# Mutating a minibinder against 5-formyltetrahydrofolate cyclo-ligase

A phenylalanine marks this site on 5-formyltetrahydrofolate cyclo-ligase from Pezizomycotina. It sits on one of the target strands that pair with the C-terminal strand of a 74-residue minibinder, whose second helix lies across nearby hydrophobic side chains.

Target sequence: MPTGEVDTTAIVQDAFGQGKRVFIPFTHKAMPAPTQGEDQKPSVMDMVSLDSPEDYQGLKRNSWGIPTPTKKSLETRENCIDELRAGKAGLDLIVMPGVAFDGGGRRLGHGKGYYDYFLRRYSEEAGGKVPFTVGVALKDQFLDPPANVPVGDKDWPLDVIIVGDGSVVRR

Starting binder: MSENRIALPSRDPSGELGEVRVFGDPSEEEYEIVREAVEEVLRKNRDLSSREYILEVLRELIKRLDRRVIGVSI

A model of the two together, with the target as the first chain:
């Protein structure tokens, strides 16, 4: 369960409560590799469906703390790229809670290429369109030094970031 | 980058705000829906923590977009 971040469980529960279909990232390597230094192939990120909030809550977390479906369960989950190929609607919105460019934490972010490559693949299948992207961050989570993150020419910026700073906000 | 920023009303003179920051190229419709969601949350609520603010804005945004398929990047 994440600590000190916006609670992704609440976001997932709310989306299901509003009758939405919910997809989450699934990353895997393209082929077996012994170590990080020898893993020259990029990890491949897909977006796969959840069945329910309980499904999400029951997922085990990988070494980066990310809830990860089992490989077997992927046989029954929808994949958003596959749905695009079948002529179905793609993702309308991607919410990125706790988005951070890290100087060493190596979360899923713009500097890792997972997100950029996924959006490139998505765009190719969706006629050049990409989902609306909304990041959310607490003030202490949303800035990192640019010098710590390798930034490629083809990084996809988020469309919008909503920042909560702990202040009382009134009209 | 500063041309892409969206400034929202704030009561905190320190400048540390629950702001919406624009880094990509949202459509005018997408931008307006975000603006409306934030304004609705601020109108309905008085004393939200940062986490409550974010969750309420997301709830309102998802509702107003009236979209069916949501990706949650973790």
């Amino acid at each position: 369960m994440p600590t000190g971040e916006v609670d992704t469980t609440a976001i997932v529960q709310d989306a299901f409560g509003q009758g939405k279909r919910v997809f989450i990232p699934f990353t895997h390597k393209a082929m077996p590799a012994p170590t990080q230094g020898e893993d020259q192939k990029p990890s491949v990120m897909d977006m796969v469906s959840l069945d329910s909030p309980e499904d999400y809550q029951g997922l085990k977390r990988n070494s980066w703390g990310i809830p990860t479906p089992t490989k077997k369960s992927l046989e029954t989950r929808e994949n958003c790229i596959d749905e695009l190929r079948a002529g179905k609607a793609g993702l309308d919105l991607i919410v990125m809670p706790g988005v951070a460019f890290d100087g060493g934490g190596r979360r899923l972010g713009h500097g890792k290429g997972y997100y950029d490559y996924f959006l490139r693949r998505y765009s190719e299948e969706a006629g050049g369109k990409v989902p609306f992207t909304v990041g959310v961050a607490l003030k202490d989570q949303f800035l990192d030094p640019p010098a710590n993150v390798p930034v490629g020419d083809k990084d996809w910026p988020l469309d919008v970031i909503i920042v909560g700073d702990g202040s009382v906000v009134r009209r | 980058m500063s041309e892409n920023r969206i400034a929202l009303p704030s009561r905190d003179p320190s400048g540390e705000l629950g702001e919406v920051r624009v880094f990509g190229d949202p459509s005018e419709e997408e931008y307006e829906i975000v603006r409306e969601a934030v304004e609705e949350v601020l109108r309905k609520n008085r004393d939200l923590s940062s986490r409550e603010y974010i969750l309420e804005v997301l709830r309102e945004l998802i509702k107003r977009l009236d979209r069916r398929v949501i990706g949650v990047s973790i």

All structures and outcomes here are model predictions, not experimental results. Each design is built from and compared with the reference, the best design so far. Mutations always refer to the binder.

## Design 1

Binding-wise, the p.Ser50Arg + p.Lys63His + p.Arg68Gln variant is predicted to be impaired. In binder helix 2, Ser50 hydrogen-bonds to the backbone of target Gly166; arginine reaches target Asp165 but gives up that bond, a possible cause. Binder position 63 still only grazes the target, and position 68 keeps its backbone bonds. The starting binder remains the reference.

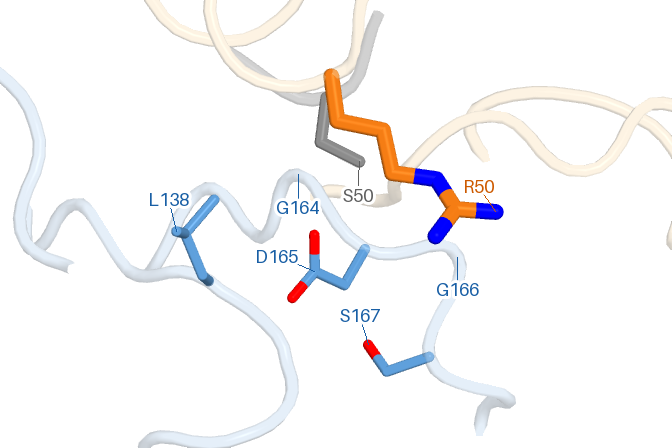
Close-up of p.Ser50Arg near target Gly164, Asp165 and Gly166, with the old side chain gray, the new one orange and target residues blue. Dashes in these pictures mark polar contacts in a single prediction; the text counts only contacts that most of the models share.

## Design 2

Put simply, p.Arg46Leu + p.Arg59Lys is expected to leave this binder sticking about as before. Leucine removes a positive loop charge near target Arg170, while lysine loses the salt bridge from helix 2 to target Asp14. The effects may cancel, or both may be small. Neither mutation is kept.

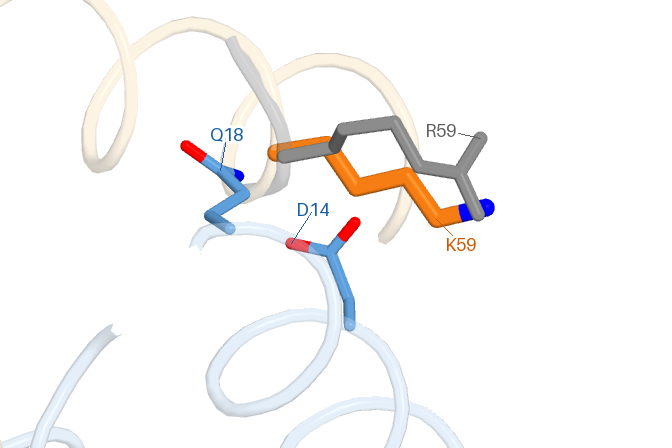
The p.Arg59Lys mutation beside target Asp14 and Gln18.

## Design 3

Judged against the reference, p.Ile6Arg + p.Val20Ile + p.Gly71Ala confers improved predicted binding. Binder Gly71 holds target Leu93 and Val95 through backbone hydrogen bonds. Alanine keeps these and adds packing against target Phe23, Met47, Leu91 and Ile94.

Its methyl group plausibly fills a hydrophobic gap and steadies the strand. The other new residues make no lasting contact, and some backbone bonds from the binder's N-terminal loop disappear, so alanine is the likeliest contributor, though it is not tested alone. All three mutations enter the reference.

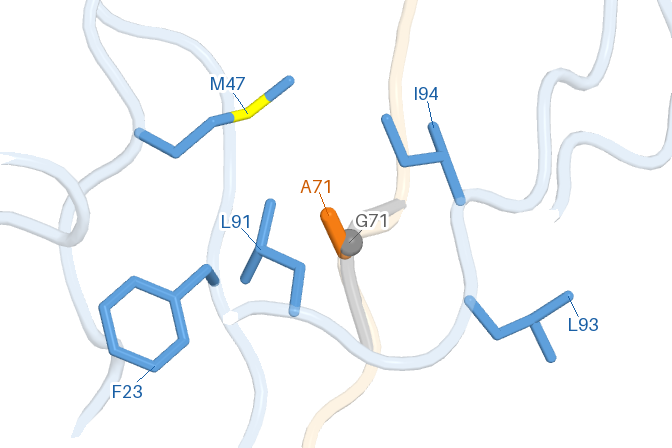
The p.Gly71Ala mutation among target Phe23, Met47, Leu91 and Ile94.

## Design 4

The p.Glu19Asp + p.Ser73Gln variant is expected to bind more weakly than the reference. Just past the binder strand, glutamine keeps serine's bonds to target Val95 and Tyr115 but trades packing on Met96 for Pro25 and Pro97. Binder Asp19 has no stable partner. The binder shifts, and helix 2 loses contacts with target Ala10 and Gln18, perhaps because the longer side chain fits poorly. The reference stands.

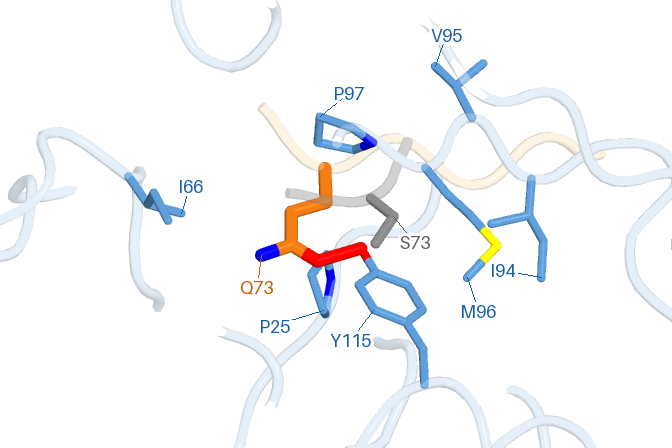
The p.Ser73Gln mutation with target Pro25, Met96, Pro97 and Tyr115.

## Design 5

Of the reference and the p.Phe23His + p.Val34Ile + p.Arg51Leu variant, the better predicted binder is the reference, by far. Binder His23 gains a backbone bond to target Asp159, but position 34 in helix 1 moves from target Phe132 to Val160, and position 51 in helix 2 lets go of target Gly4. The pose changes, suggesting that the helices seat less well. No single mutation can be blamed, and all are dropped.

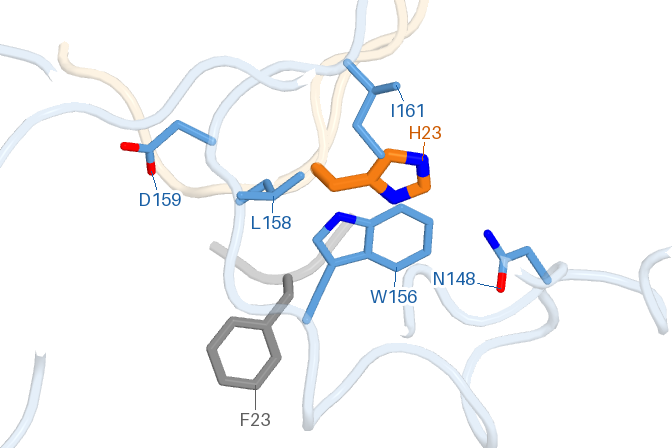
The p.Phe23His mutation near target Leu158, Asp159 and Ile161, with the old binder laid onto the new pose.

## Design 6

Entry for the p.Val69Asn + p.Ile74Tyr variant. Predicted verdict: improved binder. On the binder strand, Asn69 retains valine's packing against target Phe23 and Leu91 and adds hydrogen bonds to target Arg21 and the Gly90 backbone. At the C-terminus, isoleucine touches target Ile66 and Pro67, whereas tyrosine lies against Pro25, Ile66 and His110 and hydrogen-bonds to Thr27.

The binder resettles, and both sites appear to suit side chains that combine packing with a polar group. The pair is carried forward.

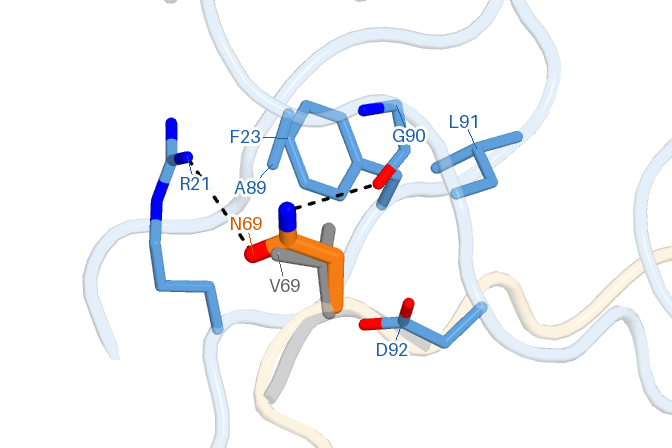
The p.Val69Asn mutation beside target Arg21, Phe23, Gly90 and Leu91.

## Design 7

Binding-wise, the p.Arg5Lys + p.Arg21Tyr + p.Tyr74Phe variant is modelled as impaired. In the binder's N-terminal loop, position 5 stays unengaged and Tyr21 adds packing on target Phe142 and Val163. Binder Phe74 finds new neighbours, including target Tyr56, but leaves His110 and, lacking a hydroxyl, cannot bond to Thr27. That polar anchor may be worth more than the added packing. The reference is retained.

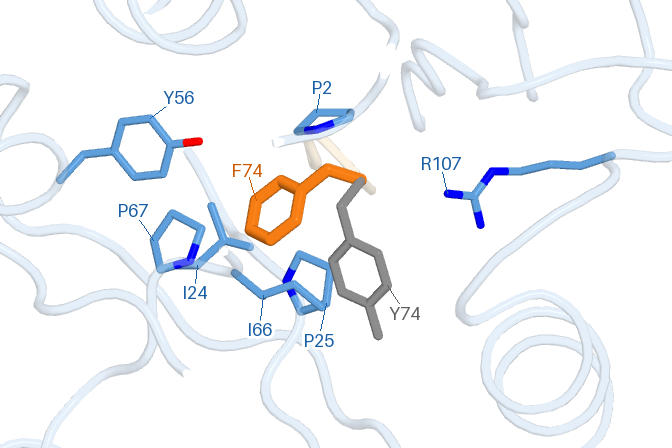
The p.Tyr74Phe mutation with target Ile24, Pro25, Tyr56 and Ile66.

## Design 8

Put simply, p.Glu3Lys + p.Glu30Gln + p.Arg68Val leaves the predicted grip about the same. Binder position 3 remains out of contact, and Gln30 removes a negative charge near target Asp159 while staying on Phe132. Binder Val68 preserves the bonds to target Arg21 and Asp92, which use its backbone. The bond from binder Asn69 to target Arg21 disappears, suggesting it is dispensable. The reference does not change.

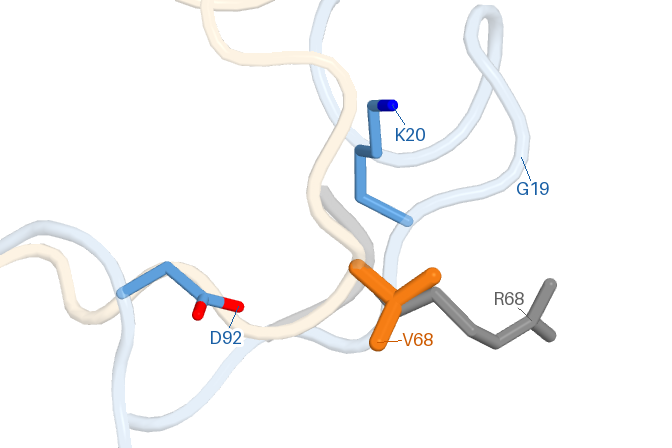
The p.Arg68Val mutation near target Gly19, Lys20 and Asp92.

## Design 9

Judged against the reference, p.Phe23Tyr + p.Arg59Ile + p.Tyr74Phe confers diminished computed binding. Binder position 23 switches its backbone bond from target Asp159 to Ile161. Uncharged Ile59 cannot form the binder's salt bridge to target Asp14, and Phe74 again forfeits target Thr27 and His110. Since design 2 tolerates losing that bridge, the missing hydroxyl is the stronger suspect. Nothing is kept.

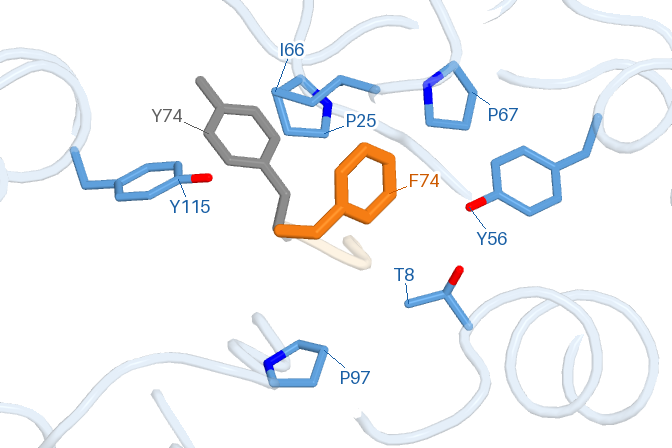
The p.Tyr74Phe mutation among target Thr8, Pro25, Tyr56 and Pro67.

## Design 10

The p.Phe23Leu + p.Ile62Leu + p.Tyr74Ile variant is predicted to show weaker binding than the reference. The binder's smaller Leu23 loses target Phe142, and Leu62 in helix 2 exchanges target Gln18 for Ala15. Binder Ile74 makes a backbone bond to target His110 but has neither a ring to rest against it nor a hydroxyl for Thr27. This again fits a preference for tyrosine, without isolating it. The reference holds.

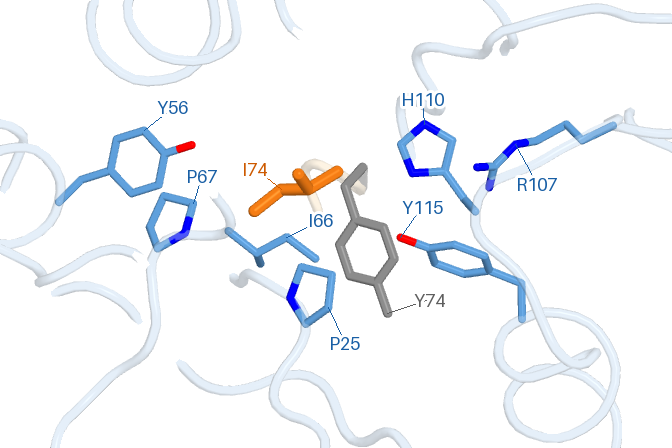
The p.Tyr74Ile mutation with target Pro25, Ile66, Pro67 and His110.

## Design 11

Between the reference and the p.Leu42Phe + p.Asp66Ser variant, the better modelled binder is the reference. Position 42 in helix 1 has no persistent target contact with either side chain, and serine loses the binder aspartate's faint touch on target Lys20. Lost charge attraction may matter, but the contacts do not explain this result well. Both mutations are discarded.

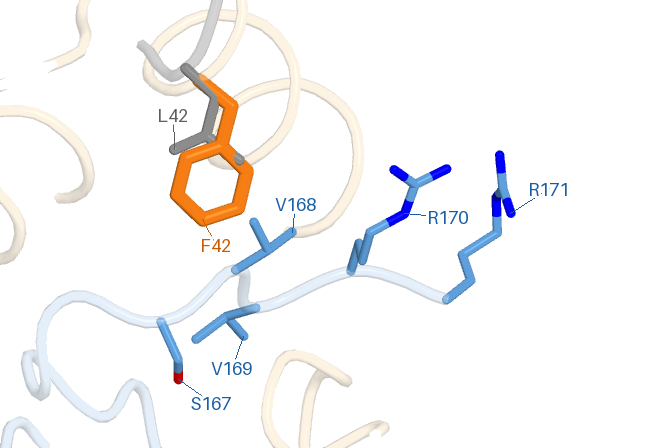
The p.Leu42Phe mutation with target Val168, Val169 and Arg170.

## Design 12

Entry for the p.Glu19Gly + p.Gly24Thr + p.Ser27Pro variant. Computed verdict: improved binder. Binder loop positions 19 and 24 give up backbone bonds to target Val163, Leu158 and Asp159, while Pro27 settles against target Phe132 and Asp159, where serine had no stable contact.

As the pose shifts, binder Tyr31 meets target Arg170, binder Tyr53 meets target Gly166, and binder Asp66 forms a salt bridge with target Lys20. Proline's rigid ring may suit the aromatic surface, or releasing the loop may let the helices seat better. All three mutations join the reference.

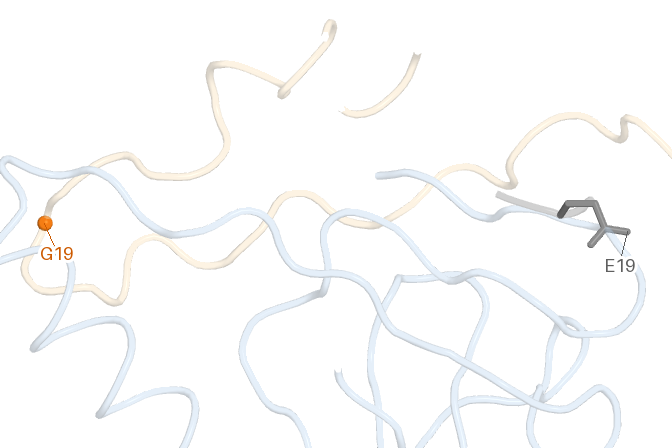
The p.Glu19Gly mutation, with the old binder laid onto the new pose and no target residue close enough to draw.

## Design 13

Binding-wise, the p.Ile62Ser + p.Arg67Phe + p.Tyr74Ile variant is predicted to be impaired. Binder Ser62 replaces packing on target Gln18 and Lys20 with a hydrogen bond to Gln18. The pose moves, and binder Ile74 abandons tyrosine's site for a hydrophobic patch around target Val95 and Pro97. Binder Phe67 adds contacts with target Leu93 and Phe132, apparently too little to compensate. The reference stays.

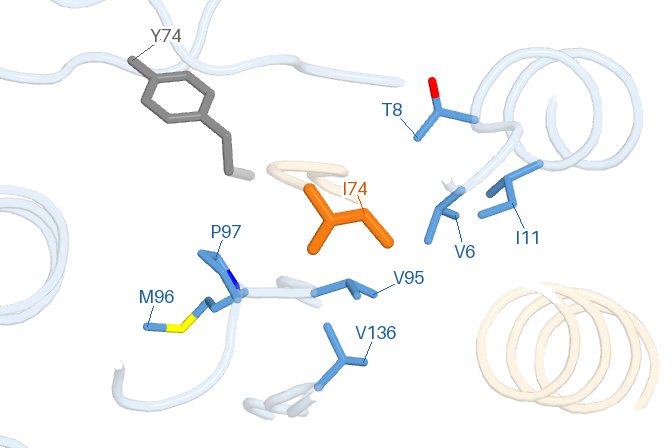
The p.Tyr74Ile mutation near target Val95, Met96, Pro97 and Val136.

## Design 14

Put simply, p.Leu55Ile + p.Ile62Ser is expected to make this binder stick far less tightly. Binder Ile55 keeps target Ala10 and adds Ile11, but Ser62 again loses the packing on target Gln18 and Lys20. The salt bridge from binder Asp66 also goes. A small polar residue probably leaves helix 2 poorly supported, and beta-branching at position 55 may strain it further. Neither mutation is kept.

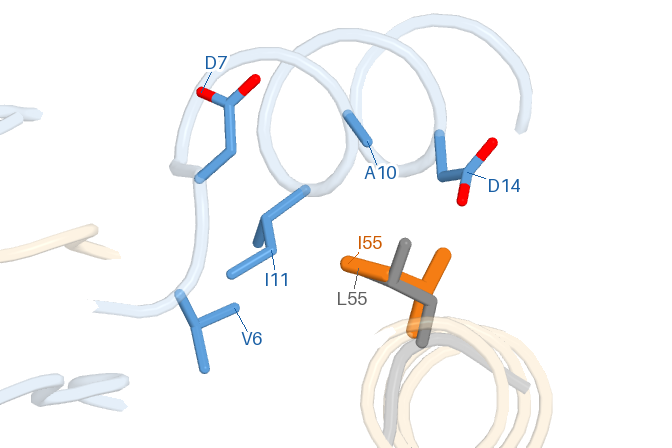
The p.Leu55Ile mutation beside target Ala10, Ile11 and Asp14.

## Design 15

Judged against the reference, p.Pro26Ile + p.Ile54Val + p.Arg67Lys confers essentially no change in predicted binding. In helix 2, the shorter Val54 keeps target Val136 but loses Val6, Ala137, Leu138 and Gly164. Binder Ile26 gains packing on target Asp159 and Arg170, possibly offsetting this, and Lys67 reproduces the binder arginine's contacts. The mutations are not adopted.

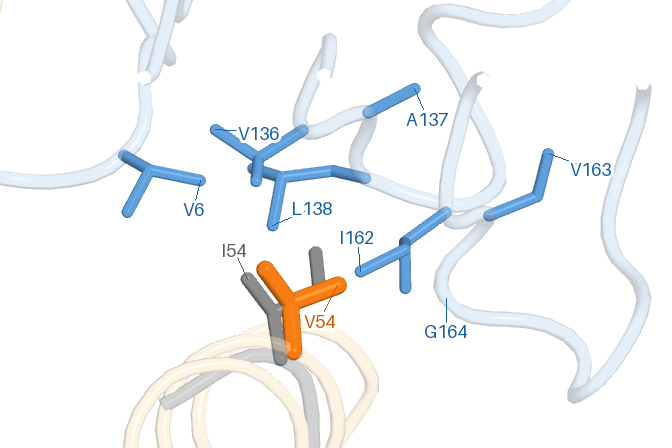
The p.Ile54Val mutation among target Val6, Val136, Ala137 and Leu138.

## What this target wants from a binder

Design 12 is the best overall, with far better predicted binding than the start and a confidently modelled interface. It carries p.Ile6Arg + p.Glu19Gly + p.Val20Ile + p.Gly24Thr + p.Ser27Pro + p.Val69Asn + p.Gly71Ala + p.Ile74Tyr.

Final binder: MSENRRALPSRDPSGELGGIRVFTDPPEEEYEIVREAVEEVLRKNRDLSSREYILEVLRELIKRLDRRNIAVSY

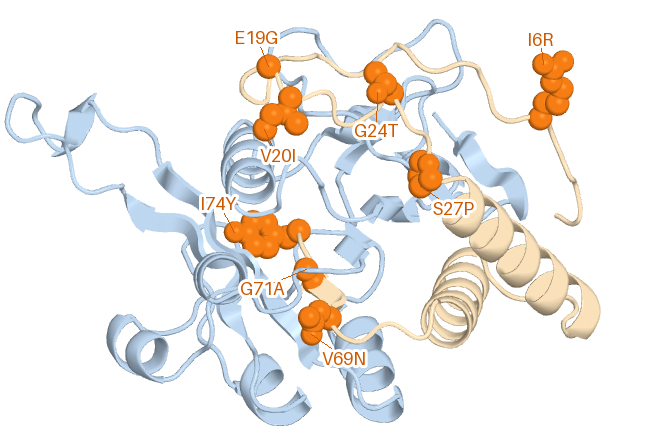
The final complex, with the target pale blue, the binder pale orange and side chains that differ from the start as orange spheres.

The predictions favor a binder whose residues 68 to 73 pair by backbone with the target strands bearing Phe23 and Val95. Although mutations are only assessed in groups, they point to alanine at 71 for a hydrophobic gap, asparagine at 69 for packing and hydrogen bonding, and tyrosine at 74 to reach target Thr27 and His110.

They also favor a hydrophobic face on helix 2, formed by binder Ile54, Leu58, Leu61 and Ile62, and a loop with Pro27 against target Phe132. Conservative changes at binder positions 59 and 67 appear tolerated, as does valine at 68. The predictions argue against serine at 62, phenylalanine or isoleucine at 74 and, more tentatively, long side chains replacing the serines at 50 and 73.